A binder for this site on the Knr4/Smi1-like domain-containing protein of Clostridium perfringens must reconcile different kinds of chemistry. Aromatic and aliphatic side chains lie beside acidic groups and loop backbone, and covering one kind of surface risks stripping water from the other.

Target sequence: MRKIDNYFKYFIKEVGKYNLGIHQLYSGISLEEINKYEEKLGVEFPNIYKRFLINFNGGYLFVGPSEIMLLSLSEDKYLEKCLLSEEEVLGCGLDKGNYLVISSECDGSLSVIDLNNSNKDKTVILNLQLGSEISLKWERLNDWLMYLLEYGSMLYNYDGTLKGELDLL

Starting sequence of the 84-residue minibinder: MNEEEIEYFFDLMMAEFQEVLRENPDLTPEERFVLKLVYPYSAVQFGQAAPGMSQREGSRYVEEMVEKLLEVAEILKEKRRRKQ

In silico complex, binder last:
């Protein structure tokens, strides 16, 4: 069993409160394998994101019609889709540079790491609706992870049943 | 409806949701977030009901989702105007 990374303690604890099957996180990937993907892509991942992948190499949160897909580094064809194209970058009104896709949501939005403004100590995550301005931004990976869980918690009970009514107004 | 037909309507719902956002560029990021919560709720409800629906019923569901999204968008804009 891999060593549990204390940085993700709250995320893991919250995921564990849900009934089995609601969240389906894949086994982690080795640092050696992560480094191989970095070389293929020609980029450097933030340290905290590499630590996340060591714990969980992608998966799904809230499995079903409203699921959030966390990107897995598992096949070469997925690596070809991990970076936004120049067309996608321009279409979202982003500065030229590298944006690493880390999640895909059922509404067609993507979350990306802005590799241009991230480093070993800071992980800038953007939620993008293609063809639109940036919707949401985080500067810590854990804040983004907890946002995903909070977002889904507004829809679902821990037993996986849908809440009866959204009180948003 | 069968699985292929249901998948078609999920794609249509996503496309229509994206069009609602595109048609309402004056929504604030916070207001767009509220719409992002309404959409997946509609998608889950559709998924639960869709096997027993006809294609006509599926089309009506998508139309009603769009109407709800636009109504919520107008409520949010009205609320913002009153604060100004």
């Amino acid at each position: 069993m891999r060593k549990i990374d204390n940085y993700f303690k709250y995320f893991i604890k919250e995921v564990g409160k849900y009934n089995l099957g609601i969240h389906q996180l894949y086994s982690g990937i080795s640092l050696e394998e992560i480094n191989k993907y970095e070389e293929k892509l020609g980029v450097e991942f933030p340290n905290i994101y590499k630590r996340f992948l060591i714990n969980f190499n992608g998966g799904y949160l809230f499995v079903g019609p409203s699921e959030i897909m966390l990107l897995s580094l598992s096949e070469d064809k997925y690596l070809e889709k991990c970076l936004l194209s120049e067309e996608e970058v321009l279409g979202c009104g982003l500065d030229k540079g590298n944006y690493l896709v880390i999640s895909s949501e059922c509404d067609g939005s993507l979350s990306v790491i802005d590799l241009n403004n991230s480093n070993k100590d800071k992980t800038v995550i953007l939620n993008l609706q293609l063809g639109s301005e940036i919707s949401l931004k985080w500067e810590r990976l854990n804040d983004w992870l907890m946002y995903l869980l909070e977002y889904g918690s507004m829809l679902y009970n821990y037993d996986g049943t849908l809440k009866g009514e959204l009180d948003l107004l | 409806m069968n699985e292929e037909e249901i998948e078609y309507f999920f794609d249509l719902m996503m496309a229509e949701f994206q069009e609602v956002l595109r048609e309402n560029p004056d929504l604030t990021p916070e207001e767009r977030f509220v719409l992002k919560l309404v959409y997946p709720y509609s998608a889950v409800q559709f998924g639960q009901a869709a096997p027993g629906m006809s294609q006509r019923e599926g089309s009506r569901y998508v139309e009603e989702m769009v109407e709800k999204l636009l109504e919520v968008a107008e409520i949010l804009k009205e609320k913002r105007r009153r604060k100004q």

The binder's second helix runs along the site, flanked by its first and third. All structures and outcomes here are computational estimates, and none has been measured. Each design is compared with the parent, the best sequence up to that point.

The first design changes P to S at position 29, in the second helix, where proline grazes target S135. With this substitution, binding is predicted to stay flat. Serine hydrogen-bonds to the backbone of S135, perhaps merely replacing water. The parent stays.

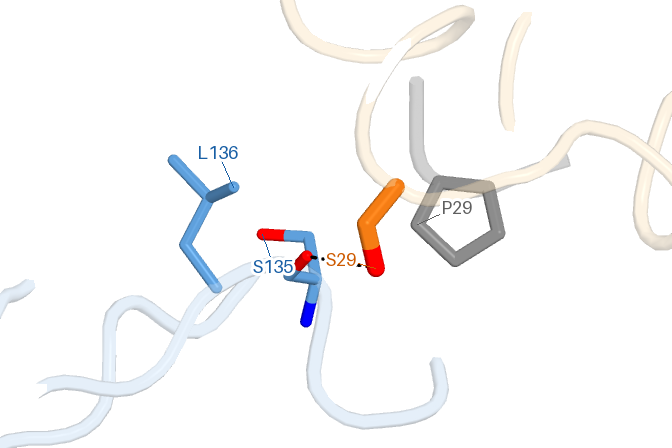
P to S at position 29 beside target S135 and L136, with the old side chain gray, the new one orange and target residues blue. The close-ups each come from a single predicted structure, whose polar contacts are dashed; the text counts only contacts that most of the models share.

The next design combines F to I at position 17, P to M at 29, R to A at 32 and Y to R at 39. F17 lies against target D107 and Y39 against C106 and D107, while the other two skim the region around S135. With these applied, predicted binding is greatly reduced, and no reliable pose emerges. Losing both rings over D107 may matter, but the causes cannot be separated.

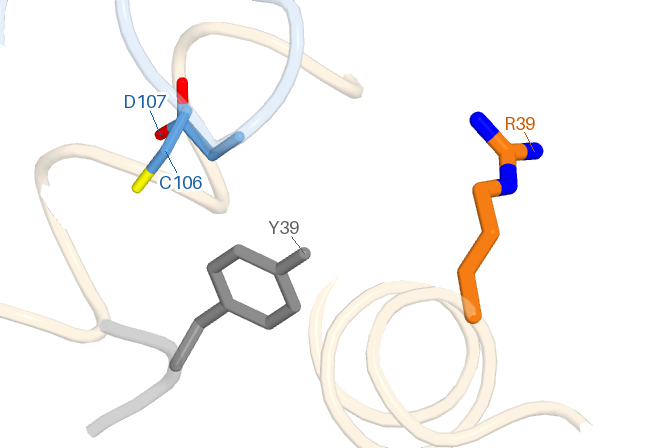
Y to R at position 39, overlaid on the parent's pose, near target C106 and D107.

Another design joins P to M at position 29, K to H at 36, L to M at 37 and V to I at 44. On the target, P29 grazes S135, L37 covers Y151, M154 and L168, and V44 meets L162. K36 forms salt bridges with E105 and D107 and hydrogen bonds with S109 and Y151. The design is predicted to underperform the parent badly. Its placement is too uncertain to single out a culprit.

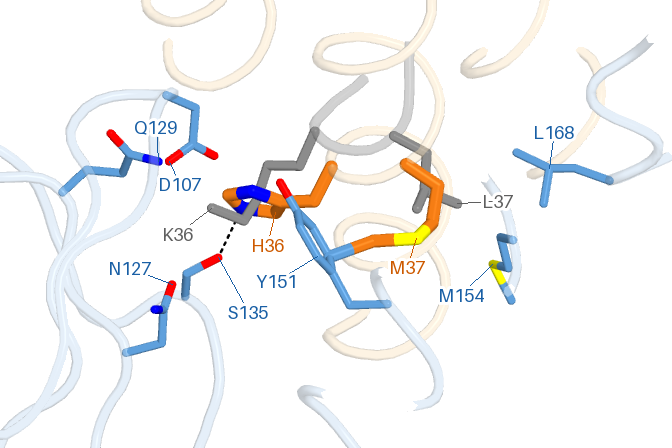
K to H at position 36 and L to M at 37, with target D107, Q129, Y151 and M154.

Taken alone, K to H at position 36 removes the lysine that pairs with target E105 and D107. Versus the parent, this is probably an equally good binder. Histidine hydrogen-bonds to target D107 and Q129, and the backbone bond to Y151 survives, which may offset the lost salt bridges. Lysine is retained.

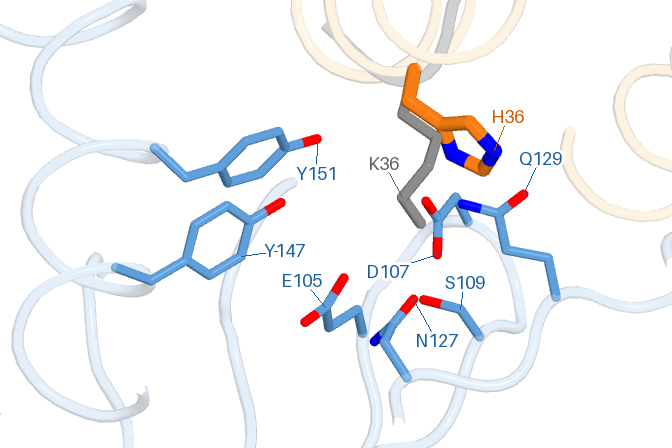
K to H at position 36 among target E105, D107, Q129 and Y151.

Y to R at position 41 replaces a ring that rests on target L155, L162 and L166 and hydrogen-bonds to the backbone of K163 and G164. Predicted binding after this substitution improves. Arginine keeps those bonds and the L155 contact, and now lies against target E165, whose negative charge plausibly favors it. This becomes the parent.

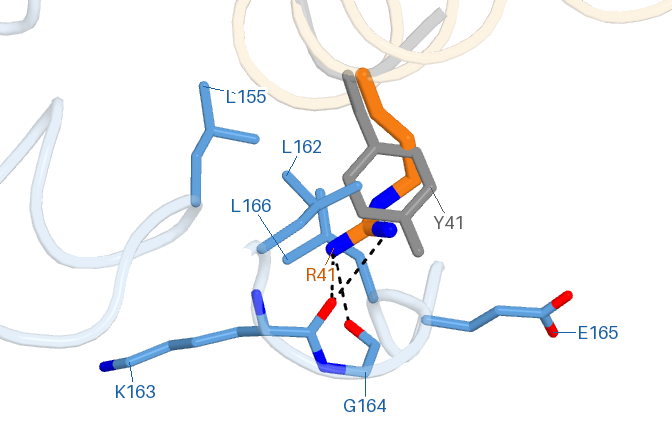
Y to R at position 41 beside target L155 and the loop from L162 to L166.

L to E at position 37 alters a side chain seated on target Y151 and M154. If it is applied, binding is expected to go down. The model finds no dependable pose; a carboxylate would presumably shed water on this nonpolar patch with little compensation. Leucine stays.

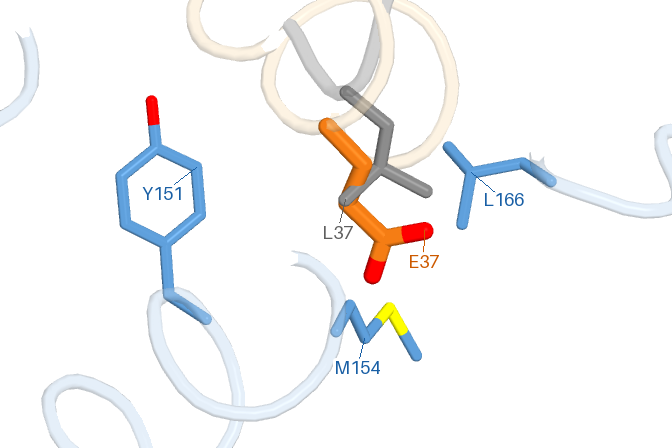
L to E at position 37 near target Y151, M154 and L166.

L to E at position 12, in the first helix, changes a residue with no lasting target contact. With it applied, predicted binding is enhanced. Glutamate makes no steady contact either, so the interface does not explain the gain. The substitution is carried forward.

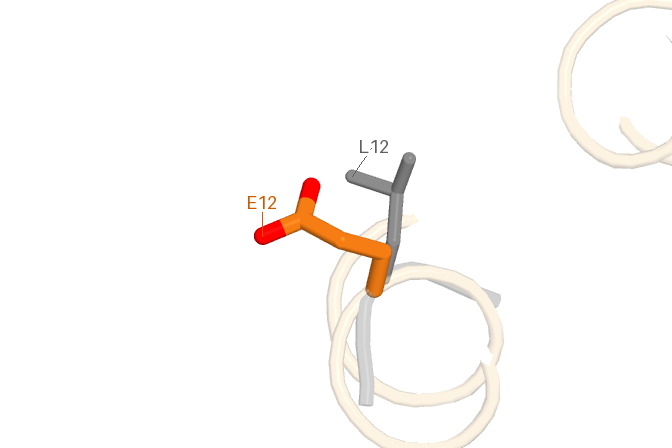
L to E at position 12, with no target residue close enough to draw.

The following design has R to Y at position 32, L to M at 37, Y to H at 39 and L to V at 76. L37 covers target Y151, M154 and L168, and Y39 covers C106 and D107; L76 brushes L168, and R32 has no steady partner. It falls far below the parent in the prediction and lacks a trustworthy pose. Disturbing both 37 and 39 is a possible cause.

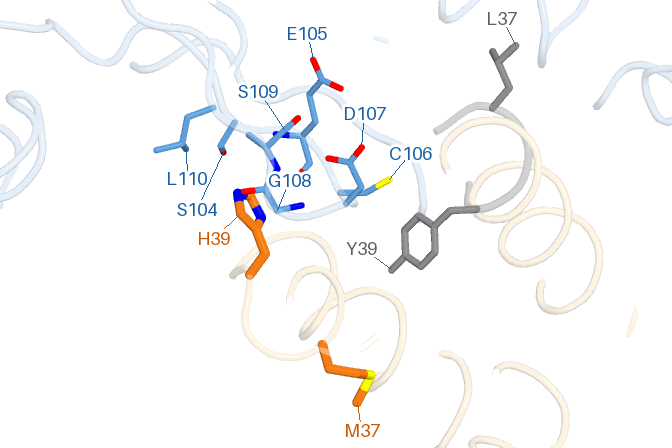
L to M at position 37 and Y to H at 39, overlaid on the parent's pose, near target S104 to L110.

R to K at position 41 keeps the charge of a residue that, in the current parent, lies against target E165 and bonds to the G164 backbone. The lysine variant is probably the weaker binder. It bonds to the target backbone at K163 and G164 but trades E165 for L162. Charge alone seems insufficient, and arginine's broad, flat end may fit this loop better.

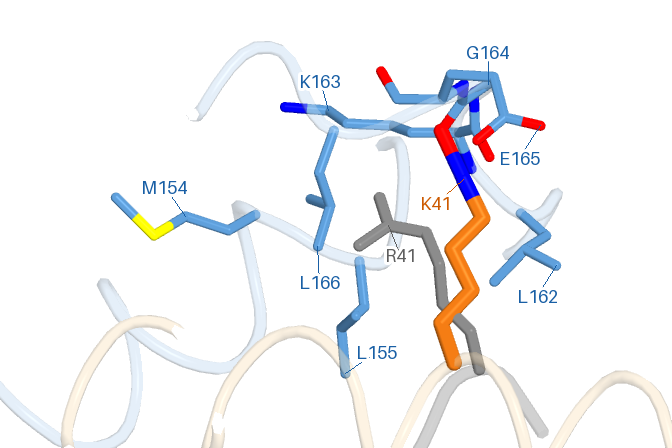
R to K at position 41 beside the target loop from L162 to L166.

Next come F to Y at position 17, L to V at 37 and R to Y at 41. F17 rests on target D107, L37 on Y151, M154 and L168, and R41 on G164 and E165. Predicted binding after these substitutions is greatly improved. Y17 stays on D107, V37 adds target L166 to leucine's partners, and Y41 covers L155, L162, K163 and L166 while bonding to the loop backbone. Tighter joint packing may be responsible, though no substitution can be credited separately. All three enter the parent.

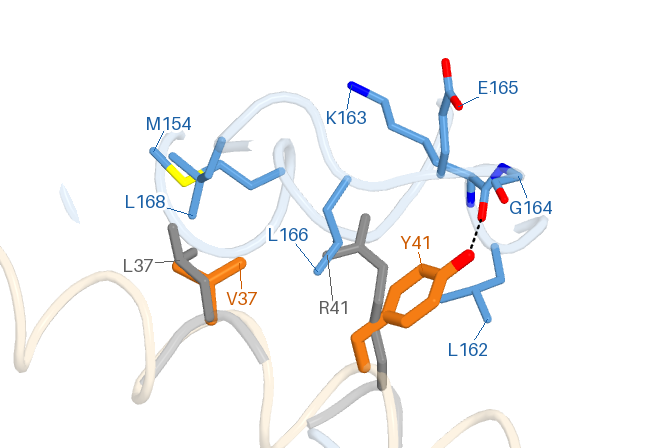
R to Y at position 41 and L to V at 37, with target M154, L162 to L166, and L168.

A further design carries F to R at position 10, Y to L at 41, Q to F at 45 and Q to K at 48. F10 sits on target P65, Y41 holds the loop around K163, and both glutamines graze L162. If these are applied, predicted binding drops sharply, leaving no credible pose. Leucine's side chain cannot hydrogen-bond to the loop, which may be part of the cost.

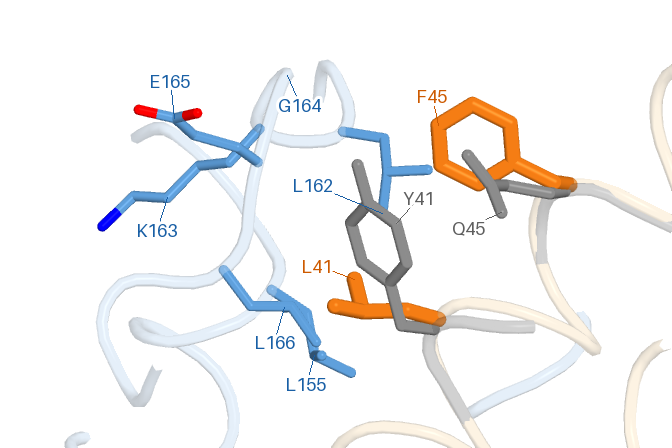
Y to L at position 41 and Q to F at 45, overlaid on the parent's pose, near target L155 and L162 to L166.

A to L at position 43 enlarges a residue that just reaches target P65. With it applied, binding is predicted to be reduced. Leucine packs against target P65 and C106, but binder K36 and V37 lose contact with target Y151. In this parent, the added bulk may displace the helix. Alanine stays.

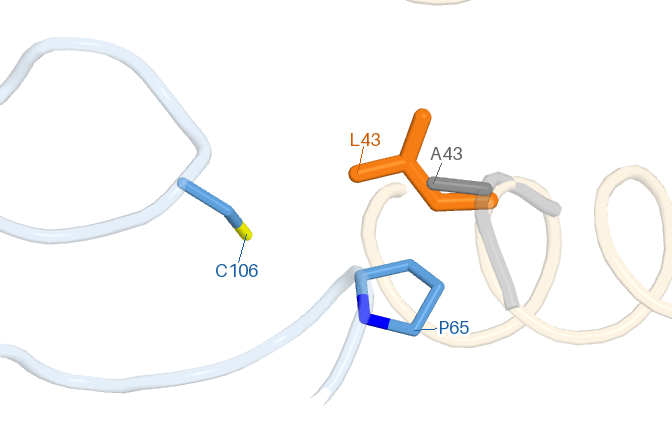
A to L at position 43 beside target P65 and C106.

Y to V at position 39 removes the ring covering target C106 and D107. This design is expected to underperform the parent by a wide margin. Valine has no stable target contact and is apparently too short to reach the loop.

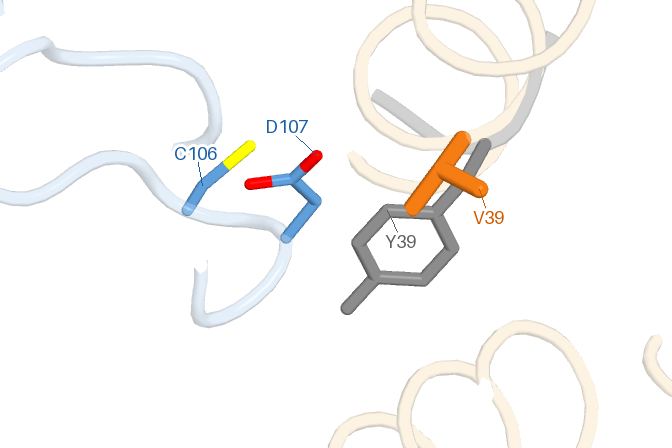
Y to V at position 39 beside target C106 and D107.

Another combination is F to V at position 10, V to M at 38, Y to W at 39 and Y to S at 41. On the target, F10 meets P65, V38 brushes L166, Y39 covers C106 and D107, and Y41 holds the K163 loop. Versus the parent, this is probably a much weaker binder, and its pose is unresolved. Shrinking 10 and 41 could sacrifice packing, while tryptophan's own effect remains unknown.

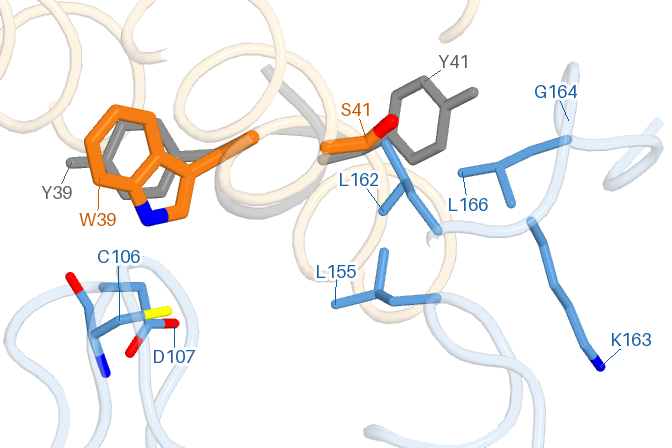
Y to S at position 41 and Y to W at 39, with target C106, D107, L155 and L162.

Y to N at position 17 replaces the first helix's ring on target D107. Predicted binding after this substitution is greatly reduced, with no convincing pose. A small amide probably cannot supply the packing that phenylalanine or tyrosine provides.

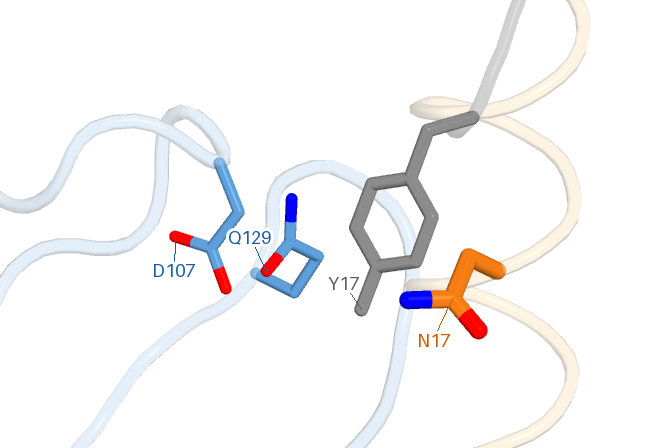
Y to N at position 17, overlaid on the parent's pose, near target D107 and Q129.

The next design unites P to G at position 40, Y to R at 41, A to L at 43 and K to R at 68. P40 rests on target L155, Y41 holds the K163 loop, A43 grazes P65, and K68, in the third helix, has no steady partner. If these are applied, binding is predicted to go up. G40 makes a backbone hydrogen bond to target S66, and R41 bonds to the K163 backbone and packs against L162, G164 and E165. L43 meets target P65, and R68 brushes E165 and L168, although binder K36 loses its salt bridge to D107. Removing proline may let the helix accommodate the leucine that was unfavorable alone, but this is untested. The whole set is carried forward.

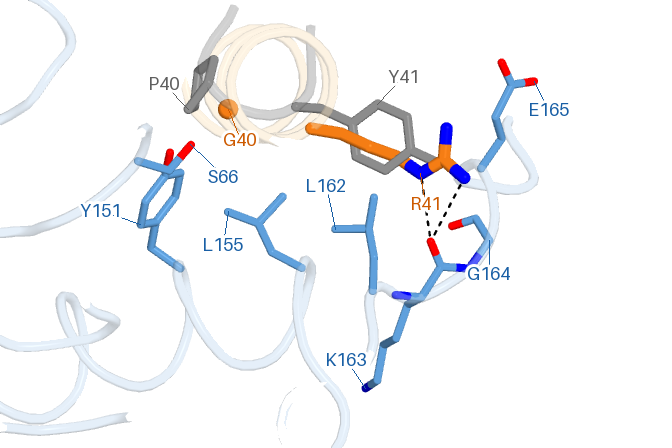
Y to R at position 41 and P to G at 40, with target S66, L155 and L162 to E165.

F to Y at position 10 adds a hydroxyl to the ring on target P65. With it applied, binding is presumably maintained. Tyrosine packs on the same proline, suggesting that the ring is what counts. Phenylalanine stays.

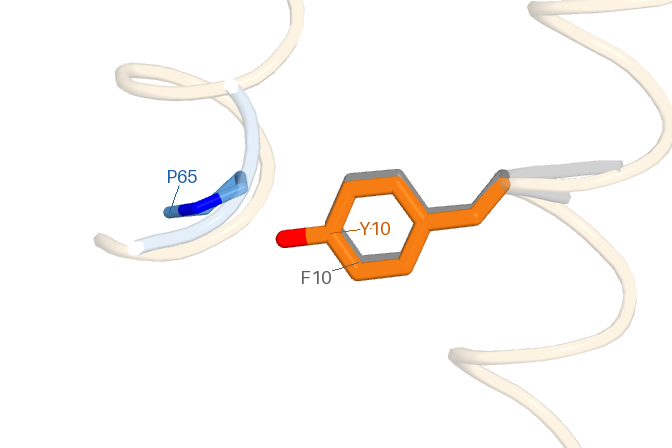
F to Y at position 10 against target P65.

F to G at position 10 is then combined with V to A at 34, V to A at 37 and R to Q at 41. On the target, F10 covers P65, V34 skims L166 and L168, V37 sits on Y151, M154 and L166, and R41 holds the K163 loop. The design is predicted to fall well short of the parent. G10 loses P65, A34 only grazes L168, A37 keeps just M154, and Q41 bonds to the loop backbone but leaves E165. The accumulated loss of packing is the likely cause.

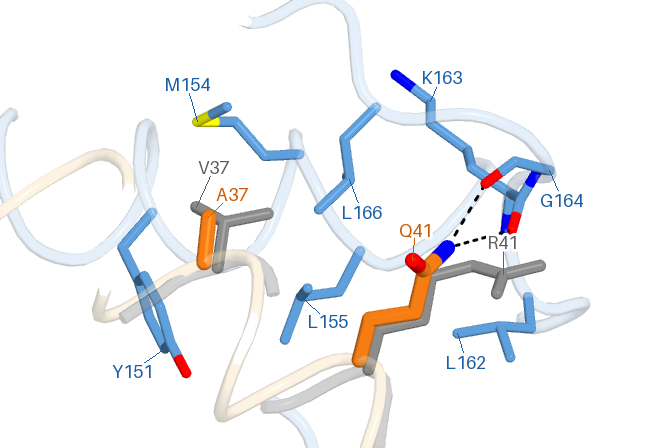
R to Q at position 41 and V to A at 37, with target Y151, M154, K163, G164 and L166.

The best design overall carries E12, Y17, V37, G40, R41, L43 and R68. It has a confidently modelled interface and is predicted to bind far better than the starting sequence.

Final sequence: MNEEEIEYFFDEMMAEYQEVLRENPDLTPEERFVLKVVYGRSLVQFGQAAPGMSQREGSRYVEEMVERLLEVAEILKEKRRRKQ

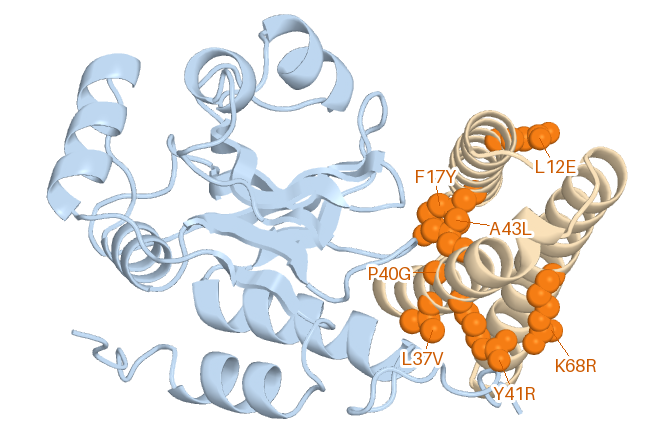
The final complex, with the target pale blue, the binder pale orange and the side chains that differ from the start as orange spheres.

For this target, the predictions favor aromatic rings at binder positions 17 and 39 over target C106 and D107, and phenylalanine or tyrosine at 10 over P65. The nonpolar patch around target Y151 and M154 suits binder F33 and leucine or valine at 37. Position 41 does best with arginine or tyrosine, which both pack against the target's K163 loop and hydrogen-bond to its backbone. Lysine or histidine serves at 36, and glutamate is preferred to leucine at 12 for reasons the contacts do not reveal. The predictions argue against small side chains at 17 and 39, an acid at 37, lysine in place of arginine at 41, and leucine at 43 without accompanying changes.